The target is a DUF1127 domain-containing protein from Pseudomonadota. Its site is largely helical, with aromatic and aliphatic side chains interspersed among polar ones. All structures and binding outcomes described here are computed, and none has been measured.

Target sequence: MATEHSTKPMPLRLHIAQFQWANAMMRAANRALARGDEAALARIGFSAEHVDELRQSGGFPERVFRANYRTIAYLRRHGGRHAH

Starting minibinder, 93 residues: EILEVVDIILEVAKELGNKELVEAVEKIKKIVKDPNYDPEEVLKVVEEAAKKIKSRRLQDFLFIILVAVATDAKNGQELFIKAIWLHYKSFPE

Here is the predicted structure of the unmutated complex.
């Protein structure tokens, strides 16, 4: 049987991990906001307008941190199909 | 490769039967087929689709694509921040 590795699961897993890194960045922004470290928020890349809005709201709410587990699981199952 | 992720998500969108998601992903596929595509065009498609798609779970498919595009982009950190902000603003308060 001539089996080639035609599709790798790494690209989809990498993109899911990159999405999870976005969540980590938002958590880091909340921590910087809580300690009053506007310079840290700017180093992450947030504008003064972003920071002003985050101050009024108290930071990114919990609803933005929860990864949609069902979405990720569904993509992993489809990515697994392509890996074979 | 970005096109592989887009194709997987398009297949999922068709299985779910969400017209707005299918349309958005098809537009993104046309954009990213050009090897010199403008990542800002993908952002605009996701922004427009997020207004129509009221499901956080369905929106997550689009944001996964947008994060992947940001990773490939020359100015990816700026696009990455725009993607995070769009994601944050896509649900009502």

Initially, binder helix 1 lies against target H15, Y74 and H78, helix 4 against target Q18, F19, T71 and L75, and helix 5 against target M25, F46 and F60. Each round is compared with the parent, the best design so far.

Round 1 tests A68S+F91H, and the predicted verdict is a gain. Binder F91 only grazes target R63, whereas H91 makes a backbone hydrogen bond to it and rests against target A67. In helix 4, S68 has less contact with target H15 than alanine did. The closer loop contact may explain the gain, although neither substitution is isolated. Both are carried forward.

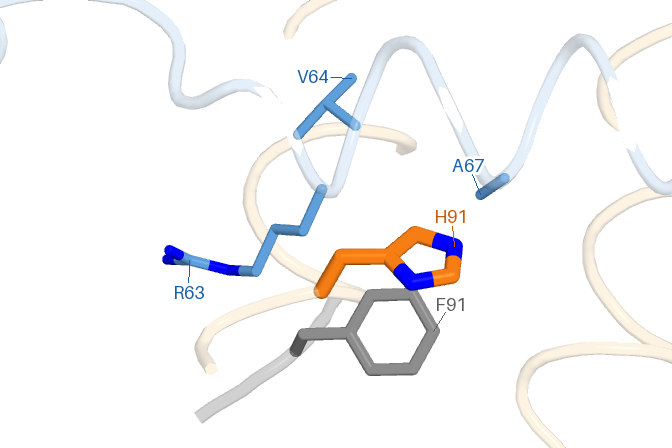
F91H beside target R63, V64 and A67, with the old side chain gray, the new one orange and target residues blue. Throughout, dashed lines are the polar contacts of just the one model drawn; the text counts only contacts that most of the models share.

Round 2 models I64V+Y88F+H91Y, which appears to impair binding. The shorter V64 loses target T71. F88 keeps its nonpolar contacts but lacks the hydroxyl that bonded to target S57, and Y91 gives up the backbone bond to target R63. Any of these losses could contribute, and the parent stays.

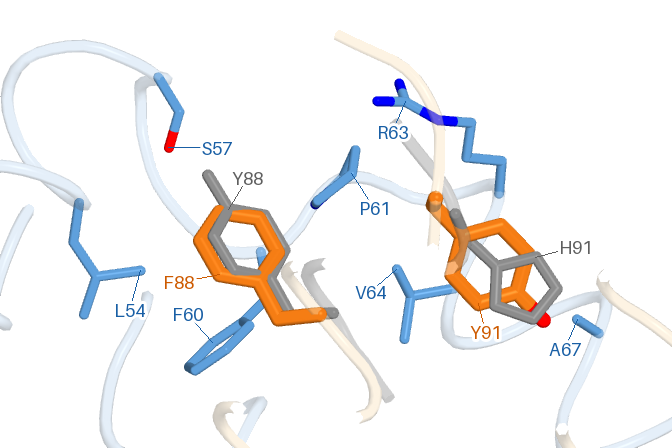
Y88F+H91Y with target S57, F60, R63 and V64.

In round 3, E15R+S68A is built from the parent and is predicted to bind about equally well. In helix 1, R15 bonds to the backbone of target H78, a residue glutamate also engaged, while A68 only brushes target Q18. The pair is not adopted.

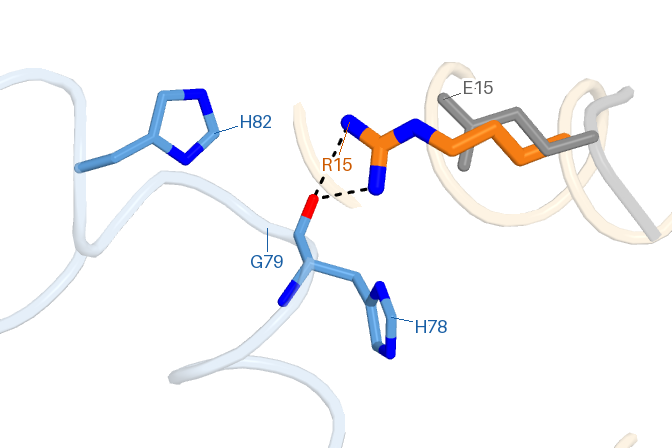
E15R with target H78, G79 and H82.

Round 4 evaluates I2R+E15R+T71F, and the computed result is a gain. In helix 4, F71 retains threonine's contact with target Q18 and adds target W21, a plausible partner for an aromatic ring. R2 skims target M10 and H15, while R15 loses the hold on target H78. Credit cannot be divided here, and all three enter the parent.

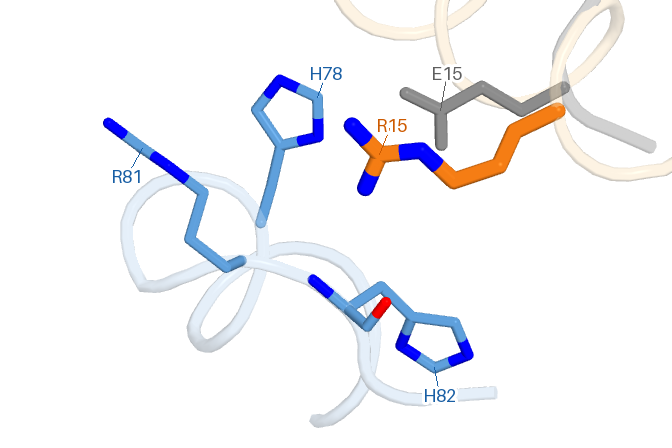
E15R with target H78, R81 and H82.

Modeled in round 5 is D60H+S68R+F71W, which appears to impair binding severely. The replaced helix 4 residues contacted target T71, H15, Q18 and W21. Three larger side chains may crowd this face, but the variant cannot be placed reliably and is discarded.

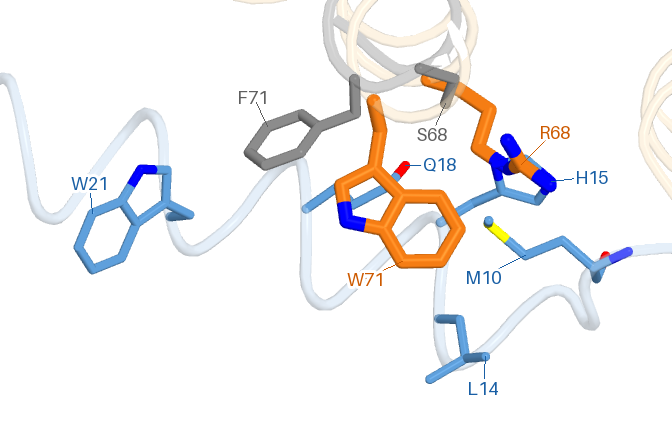
S68R+F71W overlaid on the parent's pose, near target H15, Q18 and W21.

The S68A variant of round 6 is predicted to be a stronger binder than its parent. Serine's hydrogen bond to target H15 gives way to light contact with target H15 and Q18. The contacts do not explain the gain, though alanine's preference for helices might. This reversion was neutral alongside E15R in round 3, so context may matter. It is now kept.

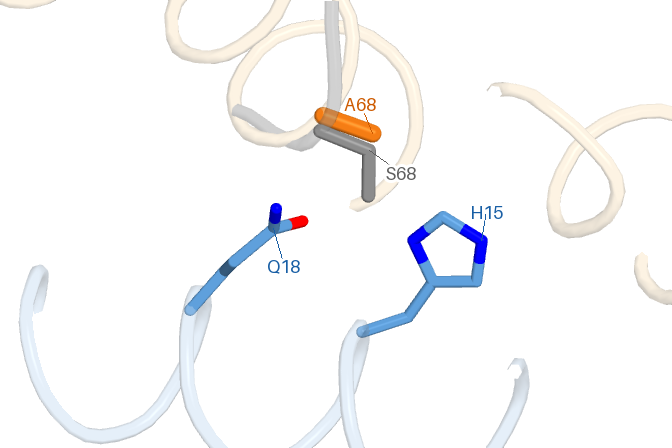
S68A with target H15 and Q18.

Round 7 tests F63L, and the predicted verdict is a large loss. Binder F63, in helix 4, lies against target F19, whereas leucine finds no stable partner. An aromatic pairing may be what is missed, and F63 stays.

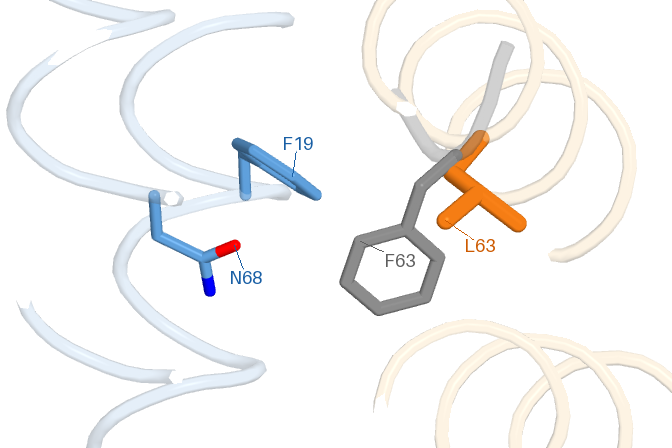
F63L with target F19 and N68.

Round 8 models R2I, which appears to weaken binding greatly. In helix 1, arginine only grazes target H15 and isoleucine makes no lasting contact. So small a difference does not explain the outcome, but the isolated substitution supports keeping R2.

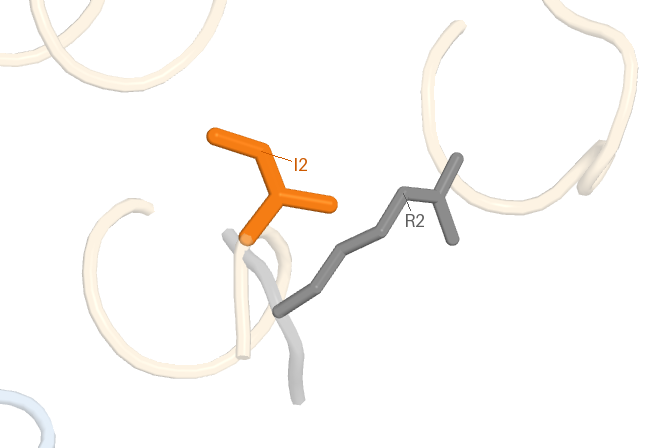
R2I, with no target residue near enough to draw.

Built for round 9, A68V+F71R+H87G is expected to be a much weaker binder. None of the new residues engages the target steadily. Both the ring contact with target Q18 and W21 and the hydrogen bond from binder H87 to target N68 disappear, and glycine may also destabilize helix 5. The parent is unchanged.

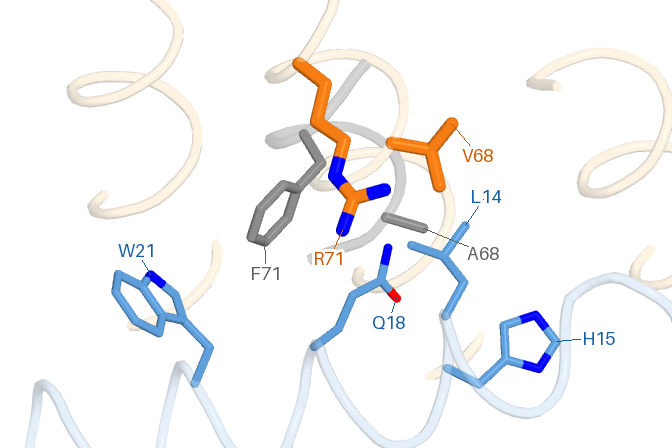
A68V+F71R with target H15, Q18 and W21.

Round 10 evaluates F71Y+Q77L+P92A, and the computed result is a large loss. Y71 keeps target Q18 but loses target W21. In helix 5, leucine cannot reproduce glutamine's hydrogen bonds to the backbone of target R43 and I44. A92 preserves the backbone bond to target R63, making the other two substitutions likelier causes. None is retained.

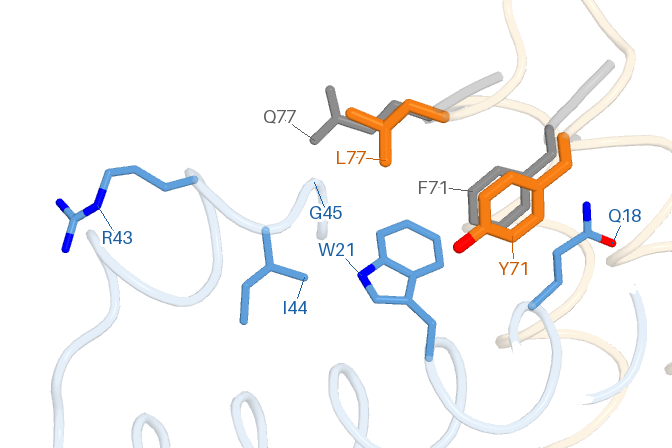
F71Y+Q77L with target Q18, W21, R43 and I44.

Modeled in round 11 is E1M+E11K, which appears to impair binding. Neither glutamate has a steady target partner, nor does M1, and K11 merely brushes target A83. The local contacts explain little, although removing negative charge could be unfavorable against an arginine-rich target. Both glutamates stay.

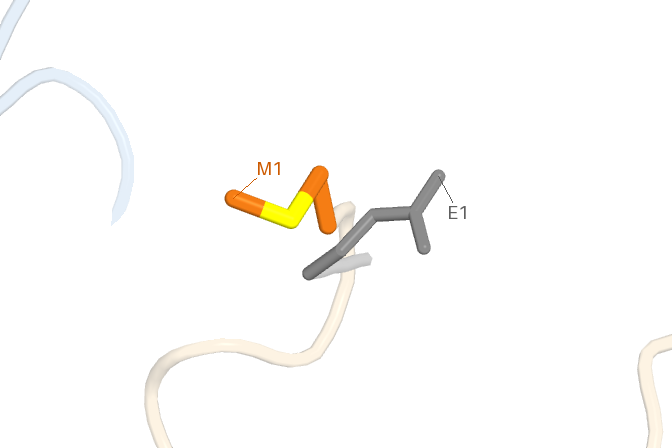
E1M, with no target residue within drawing distance.

The L3F+L16Q+I81E variant of round 12 is predicted to bind far more weakly. F3 gains packing against target M10 and H15, and Q16 remains peripheral. In helix 5, E81 bonds to target H50 but abandons isoleucine's contacts with target I44 and G45. Placing a charge on this nonpolar patch plausibly costs more than the new bond returns. The variant is dropped.

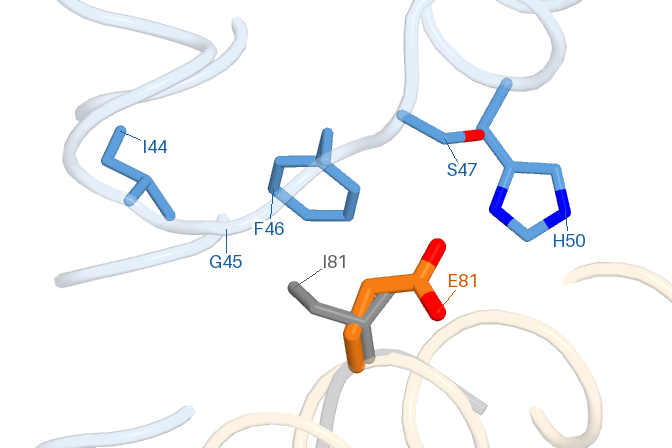
I81E with target I44, G45, F46 and H50.

Round 13 tests I9F+D60E+P92G, and the predicted verdict is a large loss. In the parent, I9 lightly touches target L75, D60 skims target A67 and T71, and P92 makes a backbone bond to target R63. The variant has no dependable binding geometry, so the cause is unresolved and the parent stands.

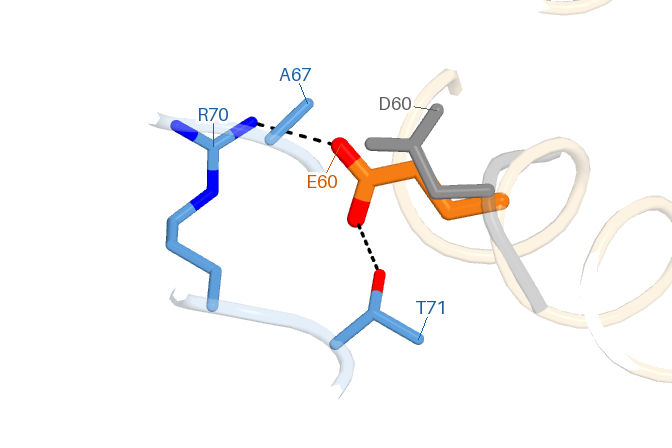
D60E with target A67, R70 and T71.

Round 14 models V5L+D60N+H87N, which appears to enhance binding. Where aspartate made only glancing contact, N60 hydrogen-bonds to target N68, T71 and the backbone of A67. Its amide can donate hydrogen bonds as well as accept them, which may suit this polar patch. L5 still meets target H15, and N87 maintains the bond to target N68. All three are carried forward, their separate contributions unknown.

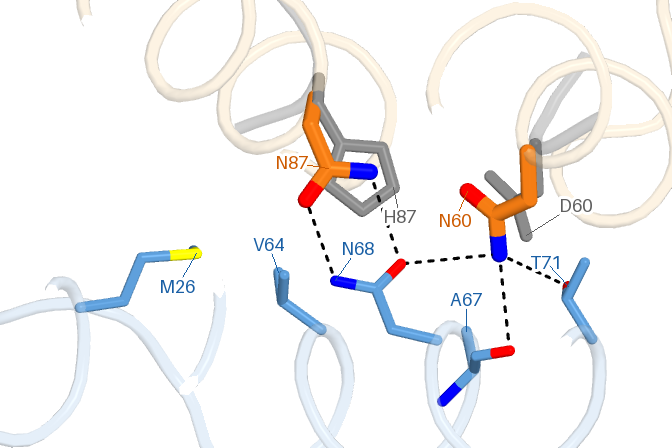
D60N+H87N with target A67, N68 and T71.

In round 15, Y88K+E93R is built from the new parent and is expected to bind much more weakly. K88 still reaches target L54, S57 and F60 but loses P61, suggesting that a flexible chain replaces the ring poorly. R93 makes a backbone bond to target R63 yet brings like charges together. Neither is adopted.

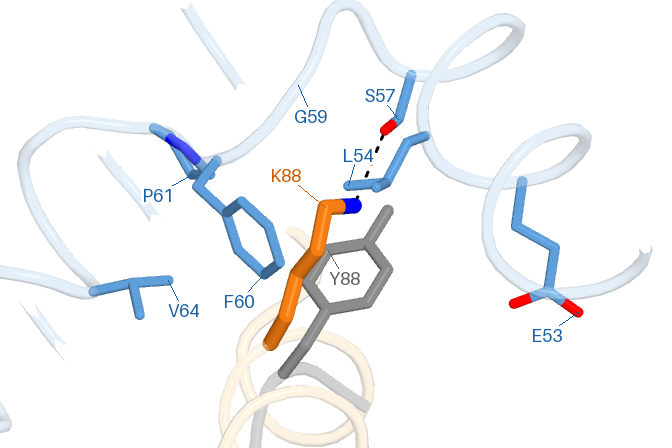
Y88K with target L54, S57, F60 and P61.

Round 16 evaluates I9V+V67A+F71N, and the computed result is a large loss. The substitutions remove nonpolar surface that faced target L75, Q18, F19 and W21. Poorer packing is a reasonable inference, but no reliable complex emerges to confirm it. The parent remains.

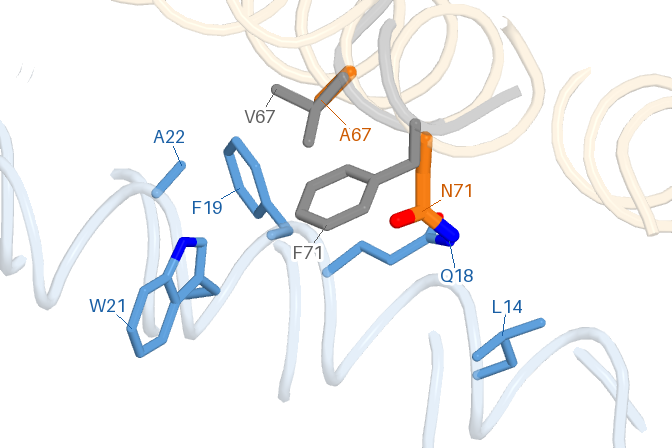
V67A+F71N overlaid on the parent's pose, near target Q18, F19 and W21.

Modeled in round 17 is E1L+V67H+E93L, which appears to impair binding sharply. The larger, more polar H67 keeps target F19 but exchanges target Q18 for A22. Neither terminal leucine finds a steady partner, whereas E1 grazed target K8 and H15 and E93 lay against target R63. Altered packing or lost charge attraction could be responsible, and the variant is set aside.

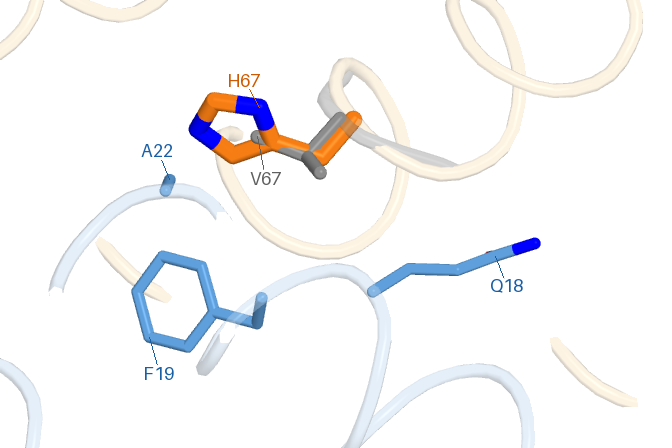
V67H with target Q18, F19 and A22.

The F71E variant of round 18 is predicted to be by far the weaker binder. It removes the ring that lay against target Q18 and W21, and its placement becomes uncertain. This single substitution suggests that a carboxylate cannot replace nonpolar packing here, so F71 stays.

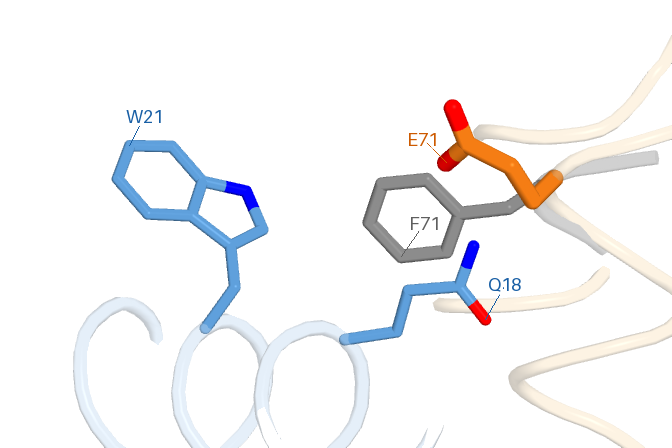
F71E overlaid on the parent's pose, near target Q18 and W21.

Round 19 tests L5N, and the predicted verdict is a large loss. Leucine rests against target H15, while the asparagine variant yields no trustworthy complex. Both valine and leucine are accommodated here, suggesting that an aliphatic side chain supports the interface or helix 1 itself. L5 is retained.

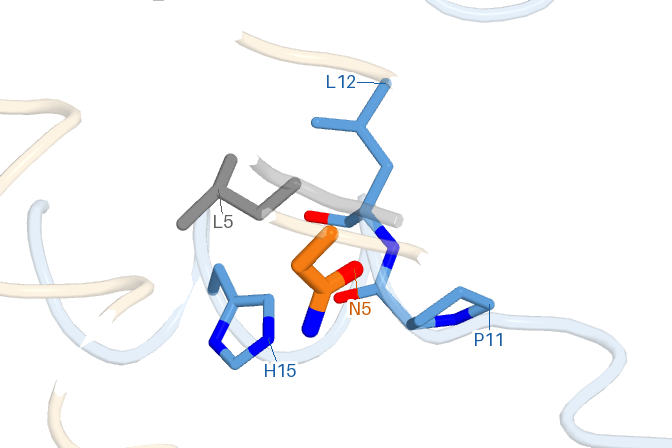
L5N overlaid on the parent's pose, near target P11, L12 and H15.

The best design overall comes from round 14. It carries I2R+V5L+E15R+D60N+T71F+H87N+F91H and is predicted to bind far better than the starting design, with a confidently modeled interface.

Final sequence: ERLELVDIILEVAKRLGNKELVEAVEKIKKIVKDPNYDPEEVLKVVEEAAKKIKSRRLQNFLFIILVAVAFDAKNGQELFIKAIWLNYKSHPE

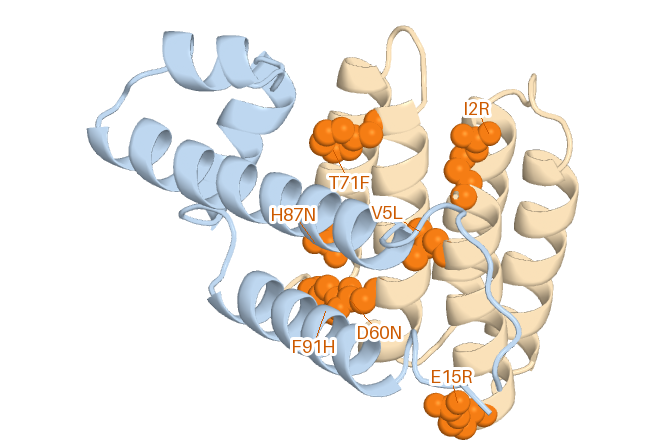
The whole final complex, with the target pale blue, the binder pale orange and side chains that differ from the start as orange spheres.

The predictions favor a broad nonpolar face on the binder. In helix 1, aliphatic L5 and I8 meet target H15 and L12. In helix 4, F61, I64 and V67 cover target Y74, L75 and F19, while F71 lies against target Q18 and W21. In helix 5, F80, I81, I84 and W85 cover the region around target M25, I44, F46 and F60, and binder Y88 supplies both a ring and a hydroxyl bonded to target S57. Several of these residues were never varied, so their roles rest on modeled contacts alone.

Around that face, the predictions favor neutral amides: binder N60 and N87 toward target N68, and binder Q77 toward the backbone of target I44. They also favor designs with H91 beside target R63, a small alanine at binder position 68, and binder R2 and F63, although these last two make no prominent contact in the final complex. They disfavor a charge at binder position 71 and asparagine at position 5. On the less direct evidence of combined substitutions, they also argue against charge at binder positions 81 and 88, bulkier residues at 60 and 68, and replacement of V67 or the terminal glutamates.